Engineer: This site on a Bifidobacterium nucleotidyltransferase domain protein mixes exposed hydrophobic side chains with charges of both signs, so a binder must cover greasy patches while satisfying their polar neighbours.

The target is: MDGVVTFDDVREAASVVAPQHGVSEMYVYGSVARGDNHTDSDVDLIYSMGPGHKATAGTIMGLKDDLERRLGKDVSLISKRALLFNAEHTPSDRLFYNAIRADLKQVL

The starting minibinder, 69 residues long, is: MSDRKEELIRELRLSIEVLRRAARAAAAGSREGYNQAFDVLFNMPSEVRELRTNYPDDPEARRLLRELA

In silico complex, binder last:
Amino acid sequence: MDGVVTFDDVREAASVVAPQHGVSEMYVYGSVARGDNHTDSDVDLIYSMGPGHKATAGTIMGLKDDLERRLGKDVSLISKRALLFNAEHTPSDRLFYNAIRADLKQVL
Amino acid sequence: MSDRKEELIRELRLSIEVLRRAARAAAAGSREGYNQAFDVLFNMPSEVRELRTNYPDDPEARRLLRELA
Repeated sequence: MDGVVTFDDVREAASVVAPQHGVSEMYVYGSVARGDNHTDSDVDLIYSMGPGHKATAGTIMGLKDDLERRLGKDVSLISKRALLFNAEHTPSDRLFYNAIRADLKQVL
Repeated sequence: MSDRKEELIRELRLSIEVLRRAARAAAAGSREGYNQAFDVLFNMPSEVRELRTNYPDDPEARRLLRELA
């Protein structure tokens, strides 16, 4: 079993995997971004598709699977589009967005 | 070409699967699940429209479209 995933581990994995799926931006948040994650922690990621690329079901599943394979950890993916839309339209999602925005660190 | 039809069918099948997983995940309180459903639902109308327009008689396309009804 791999040890504790670091911010640099995530940045390295994103730099290889994300462009293969048409992703142009990626951010980590949560425990990895704060540096207080454990061996059991998920890696929490937000991503944006580049111009001309869509977050289709195939892209979402493939991106998640490839990142999990490289990191040896469960990965949680939320697109930036969904995050911002839901924060604008749903109070609980706005609270979530406000809670994580200070922790966001760009990895791609 | 038949490759485009097969791609659309595969993508629609995956979209339905993501939506079903998202429904179960949302019931369990997973934010990832319903946010992924948002992106799938955003793209699905164009997939449905293309299948209905270009491949109306394909048996698998018809089956998948009935699942959405």

Analyst: Every structure and binding effect here is computed rather than measured. Mutations are always in the binder, and the residues they contact are the target's.

Engineer: Asn43, in helix 2, touches Lys54 and hydrogen-bonds to the Ala55 backbone. Is Asn43Thr beneficial, detrimental or neutral?

Analyst: Neutral, by prediction, so the start remains the running best. Threonine only grazes Lys54, Ala55 and Thr56, suggesting that the hydrogen bond is dispensable.

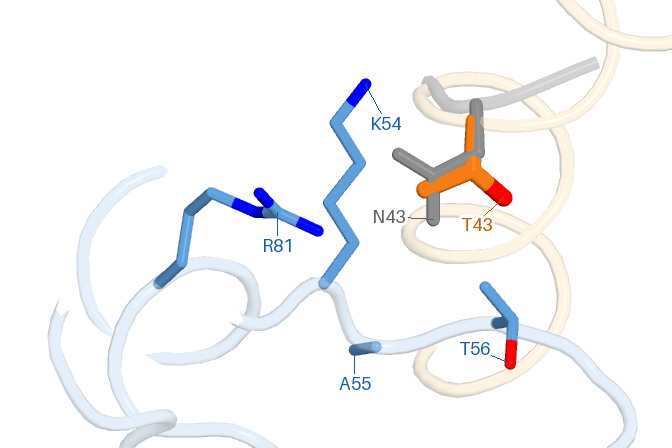
Asn43Thr near target Lys54, Ala55 and Thr56, with the old side chain gray, the new orange and target residues blue. Here and below, any dashes link polar atoms that lie close in one sampled model; some don't hold up in repeat predictions, and the text doesn't count them.

Engineer: Arg31, also in helix 2, lies against Ile78 and Phe96 and salt-bridges Asp93. Does Arg31Pro preserve binding?

Analyst: Yes, predicted binding is essentially preserved. Proline makes no lasting contact, and binder Glu32 loses its partners too. The contacts don't explain why this costs so little.

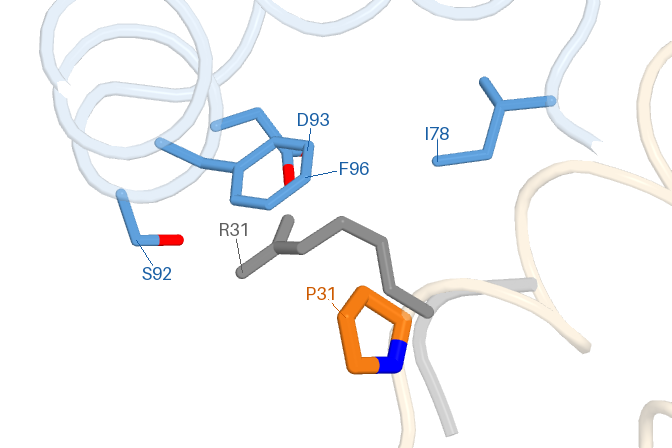
Arg31Pro near target Ile78, Asp93 and Phe96.

Engineer: Glu11, in helix 1, hydrogen-bonds to Thr56 and the backbone of Ala57 and Gly58. What is the net effect of Glu11Arg/Arg31His?

Analyst: A large predicted loss, with no reliable placement of the binder. Arginine may be unable to replace glutamate as an acceptor for backbone amides, but neither mutation is isolated.

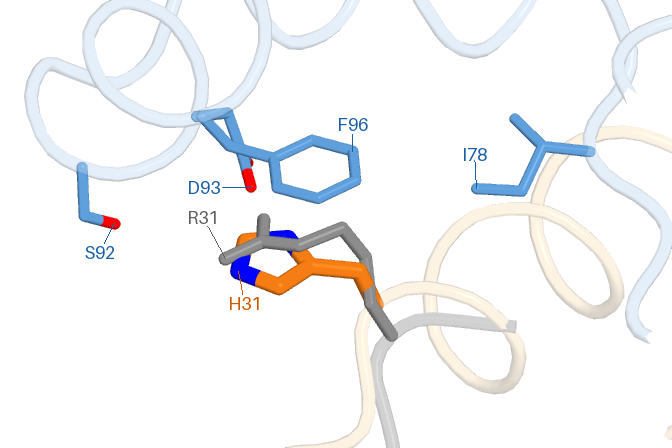
Arg31His near target Ile78, Asp93 and Phe96.

Engineer: Leu14, in helix 1, rests on Met61. Is Leu14Met a gain-of-binding candidate?

Analyst: No, it is modelled as neutral. Methionine keeps Met61 and also reaches Gly58, so a similarly sized hydrophobic residue seems to serve equally well.

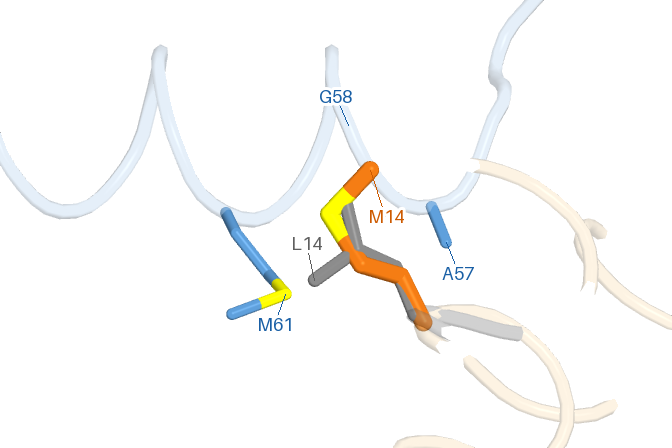
Leu14Met near target Ala57, Gly58 and Met61.

Engineer: Val18, a turn along, sits against Ala57 and Met61. Which label fits Val18Trp?

Analyst: Detrimental, in the prediction. The binding geometry is uncertain, but the indole is plausibly too bulky for a space that suits valine.

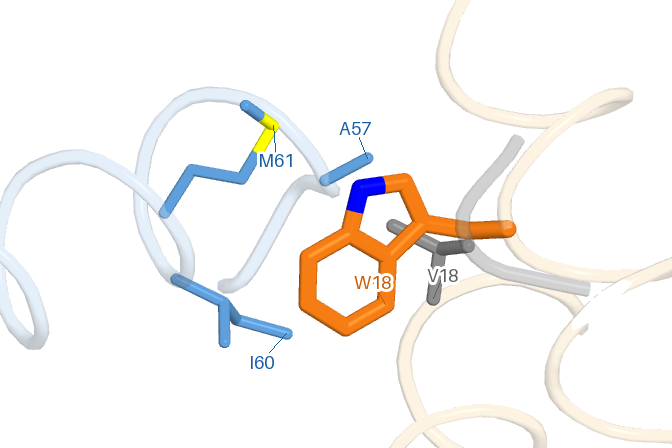
Val18Trp near target Ala57, Ile60 and Met61.

Engineer: Arg31Glu reverses the charge that pairs with Asp93. Is binding preserved?

Analyst: No, predicted binding is reduced, and no dependable complex emerges. Since proline is tolerated here, repulsion from Asp93 is a likelier cause than the missing salt bridge.

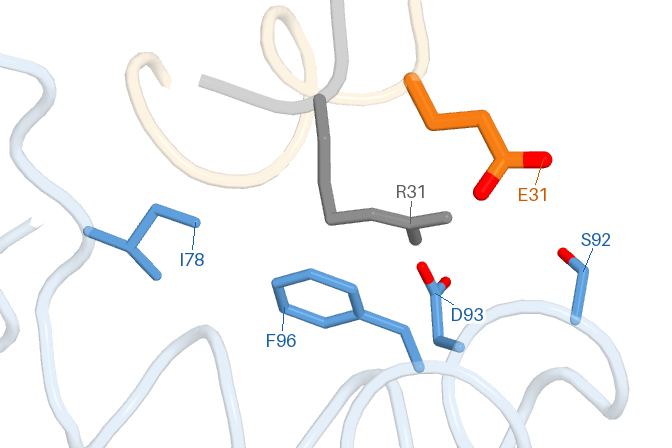
Arg31Glu, laid onto the earlier design's pose, near target Ile78, Asp93 and Phe96.

Engineer: In helix 2, Phe38 covers Arg81, Ala82 and Phe85, while Asn43 meets Lys54 and Ala55. What is the net effect of Phe38Leu/Asn43Asp?

Analyst: A computed loss, without trustworthy contacts. Leucine may cover that patch less fully than an aromatic ring, though the aspartate could also contribute.

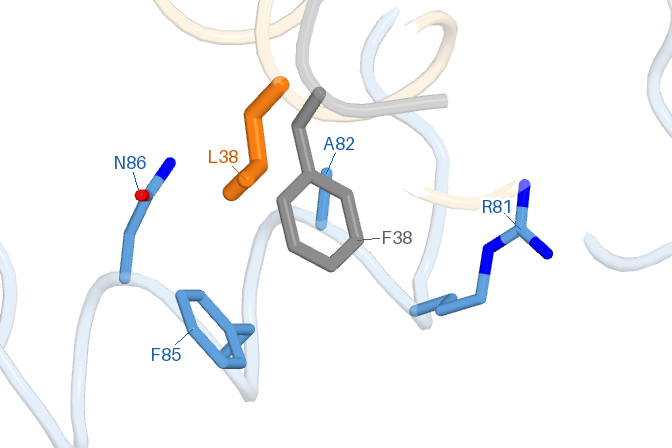
Phe38Leu near target Arg81, Ala82 and Phe85.

Engineer: Ser15 in helix 1 brushes Ala57, and Val40 in helix 2 presses against it. Does Ser15Phe/Val40Trp gain binding?

Analyst: No, predicted binding falls sharply, and the placement is unresolved. Two large rings around the same alanine probably crowd the interface.

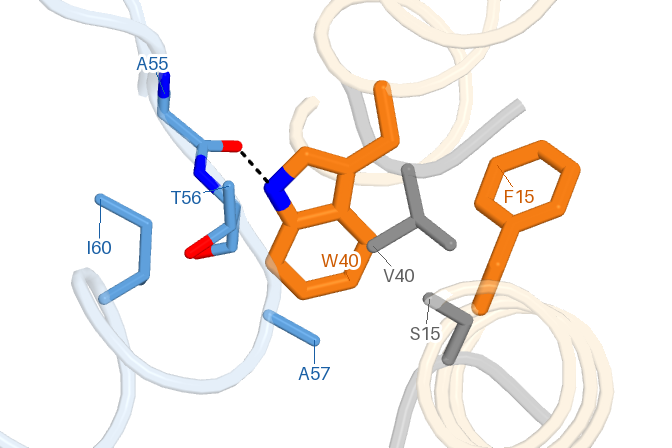
Ser15Phe/Val40Trp near target Ala55, Thr56, Ala57 and Ile60.

Engineer: How would you label Val18Tyr/Asn43Leu, which replaces the valine on Ala57 and Met61 and the asparagine bonded to Ala55?

Analyst: Detrimental, as modelled, with no clear binding geometry. That fits a dislike of large rings at binder position 18, although leucine's share is unknown.

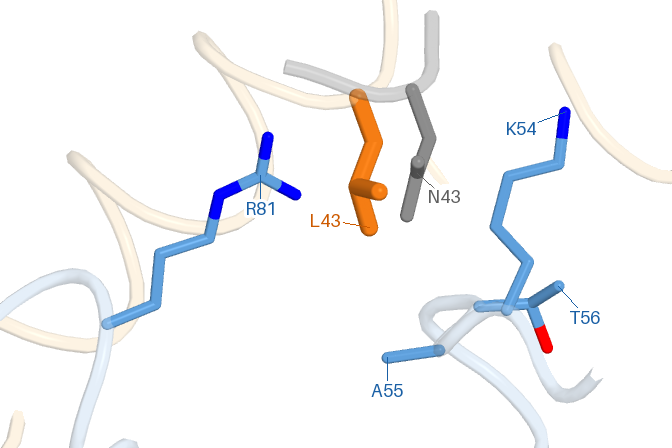
Asn43Leu near target Lys54, Ala55 and Arg81.

Engineer: Glu32, in helix 2, salt-bridges Lys64, touches Ser76 and hydrogen-bonds to the Leu77 backbone. Does binding survive Arg31Pro/Glu32Arg, which also removes the arginine facing Asp93?

Analyst: Yes, it is expected to be essentially preserved. Pro31 has no stable partner, and Arg32 lies on Phe96. Binder Glu11 gains packing with Ala57, while binder Gln36 loses Ile60. The new arginine may partly substitute for the old.

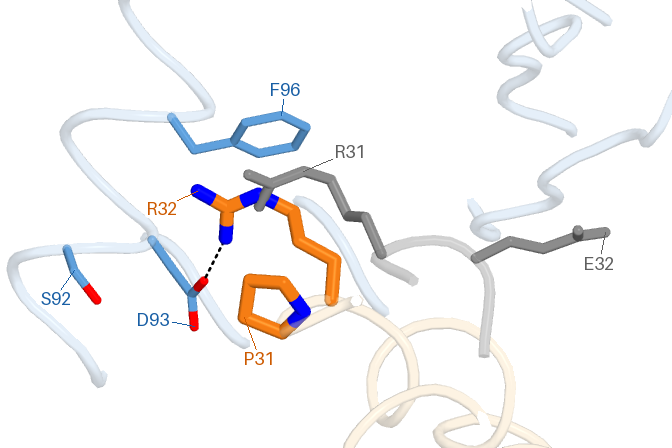
Arg31Pro/Glu32Arg, with the old binder laid onto the new pose, near target Ser92, Asp93 and Phe96.

Engineer: Glu11His/Arg31Ala replaces the glutamate bonded to Thr56, Ala57 and Gly58, and the arginine paired with Asp93. What is the net effect?

Analyst: A large computed loss, with no credible placement, so the start is still the running best. Both candidates lacking Glu11 fare badly, which suggests its hydrogen bonds matter, but both also change Arg31.

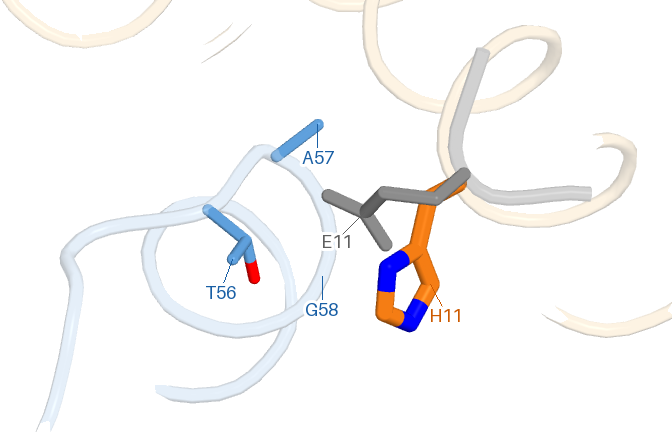
Glu11His near target Thr56, Ala57 and Gly58.

Engineer: Tyr34, in helix 2, hydrogen-bonds to Asp93. Is Tyr34Arg a gain-of-binding candidate?

Analyst: Yes, the predicted gain is large. The hydrogen bond becomes a salt bridge, and a positive side chain probably complements this carboxylate better than a neutral hydroxyl does. This candidate becomes the running best.

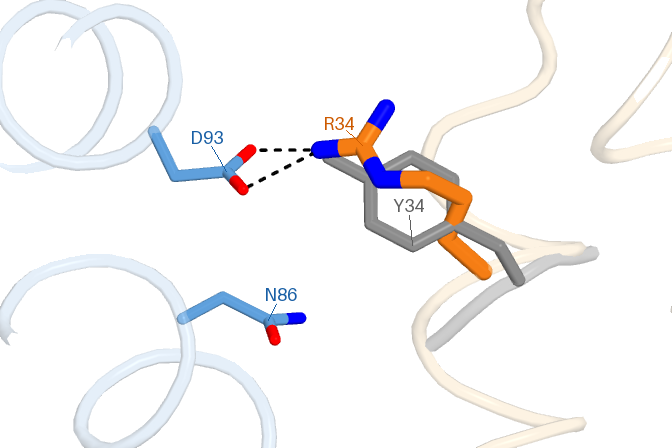
Tyr34Arg near target Asn86 and Asp93.

Engineer: In that design, Asn43 still hydrogen-bonds to the Ala55 backbone, while Glu67 in helix 3 has no regular partner. Which label fits Asn43Glu/Glu67Leu?

Analyst: Beneficial, by prediction, and both mutations join Tyr34Arg in the running best. Glu43 lies against Lys54 and salt-bridges Arg81, and binder Asn35 gains a hydrogen bond to the Leu83 backbone. Leu67 makes no lasting contact. Glutamate may reach Arg81 more easily than the shorter aspartate would, though neither mutation is tested alone.

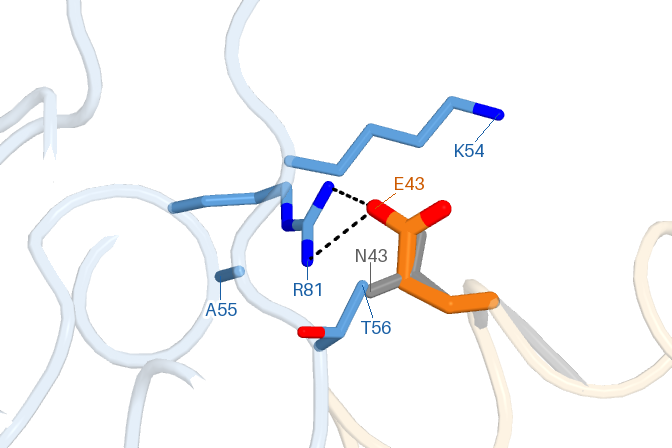
Asn43Glu near target Lys54, Ala55 and Arg81.

Engineer: Besides that bond to Leu83, Asn35 in helix 2 touches Ile78 and Ala82. Does Asn35Gln preserve binding?

Analyst: No, modelled binding is reduced. Glutamine rests on Ile78, Ala82 and Asn86 but loses the backbone bond. The longer side chain may fit this space poorly.

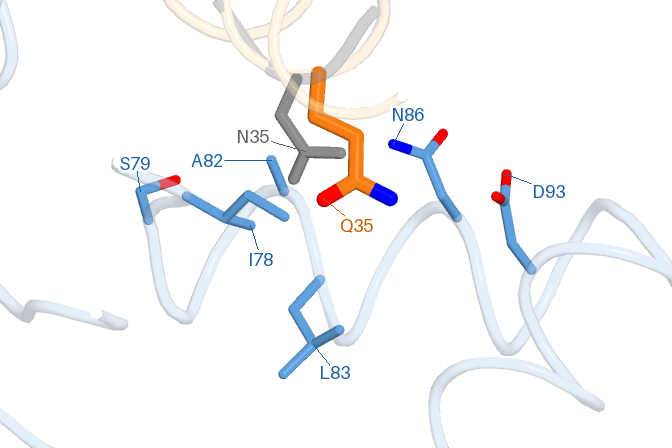
Asn35Gln near target Ile78, Ala82, Leu83 and Asn86.

Engineer: Arg21, in helix 1, has no consistent contact with the target. What is the net effect of Arg21Glu?

Analyst: Essentially none is predicted, so the running best stands. Glutamate finds no partner either, which probably explains why the charge reversal matters so little.

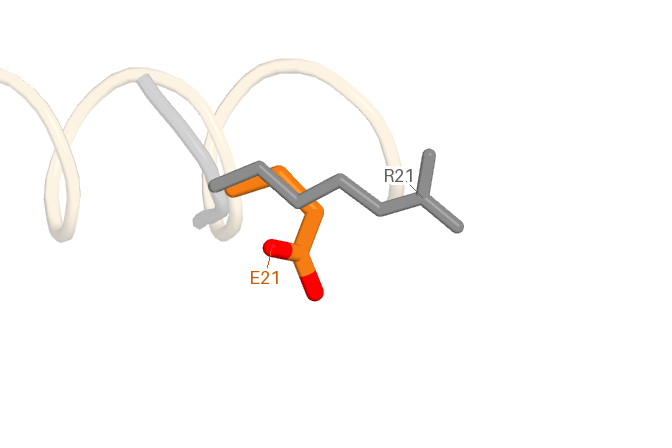
Arg21Glu, with no target residue close enough to be drawn.

Engineer: Asp39, in helix 2, hydrogen-bonds to Ser79 and salt-bridges Arg81, while Arg31 still meets Ile78, Asp93 and Phe96. Does Arg31Pro/Asp39Glu gain binding?

Analyst: No, it suffers a large predicted loss. Pro31 touches only Phe96, while Glu39 keeps both polar links and adds packing with Ser79, Arg81 and Ala82. Other contacts shift, with binder Leu14 gaining Met61, Val18 losing Ala57 and Glu32 losing Lys64. The longer acid may displace the binder, or proline may cost more here than in the starting design.

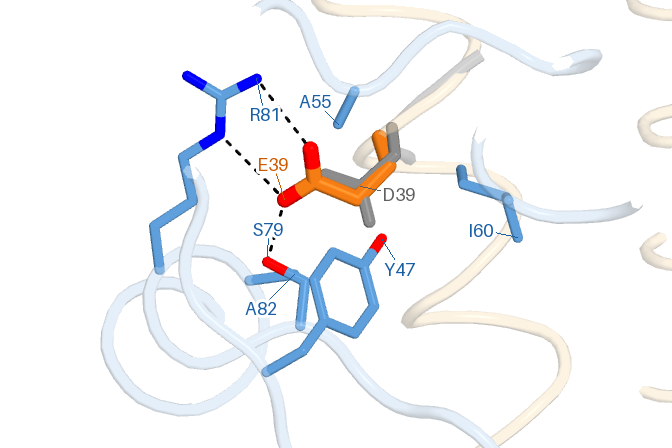
Asp39Glu near target Ser79, Arg81 and Ala82.

Engineer: Asn35 contacts Ile78, Ala82 and the Leu83 backbone, and its neighbour Gln36 rests on Ile60. Is Asn35Gly/Gln36Leu beneficial, detrimental or neutral?

Analyst: Beneficial, as computed, and both mutations are kept. Gly35 just skims Ala82 and Asn86, and Leu36 sits on Ile60. Elsewhere in the binder, Arg31 gains a hydrogen bond to the Ser92 backbone, Arg34 gains one to Thr90, and Asp39 reaches Ile60. Glycine may allow a closer approach, and leucine may suit the hydrophobic isoleucine better, but their contributions can't be separated.

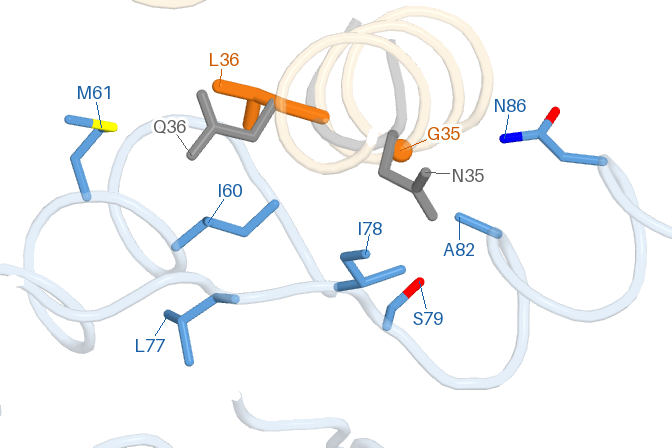
Asn35Gly/Gln36Leu near target Ile60, Ile78, Ala82 and Asn86.

Engineer: Which design is best overall?

Analyst: The one carrying Tyr34Arg/Asn35Gly/Gln36Leu/Asn43Glu/Glu67Leu. It is predicted to bind far better than the start, with a confidently modelled interface.

Its sequence is: MSDRKEELIRELRLSIEVLRRAARAAAAGSREGRGLAFDVLFEMPSEVRELRTNYPDDPEARRLLRLLA

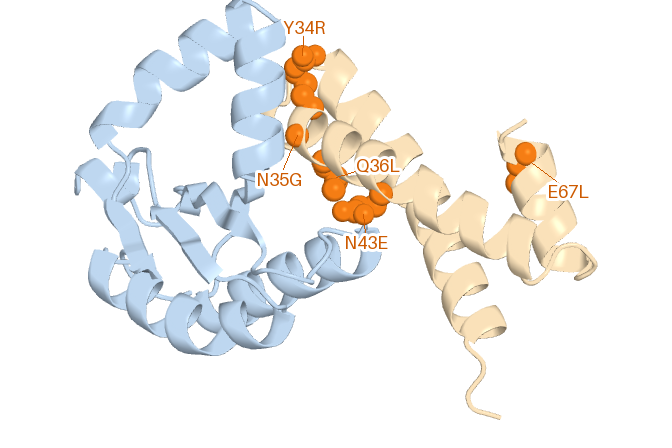
The final complex, with the target pale blue, the binder pale orange and the side chains that differ from the start as orange spheres.

Engineer: So what does this target want from a binder?

Analyst: The predictions favor matched charges along binder helix 2. Arg34 facing target Asp93 is the clearest single gain, with Arg31 beside it. Acids suit the target's basic residues: Glu32 pairs with Lys64, and Asp39 and Glu43 with Arg81.

They also favor hydrophobic side chains of the right size. Binder Phe38 and Phe42 cover the patch around target Arg81, while binder Leu14, Val18, Leu36 and Val40 cover target Ala57, Ile60 and Met61. Glycine at binder position 35 does well alongside Leu36.

The predictions argue against large rings around target Ala57, an acid at binder position 31 and glutamine at 35. Replacing binder Glu11, Phe38 or Asp39 also looks risky, though that evidence comes only from paired mutations, and Glu11 is not among the final design's steady contacts.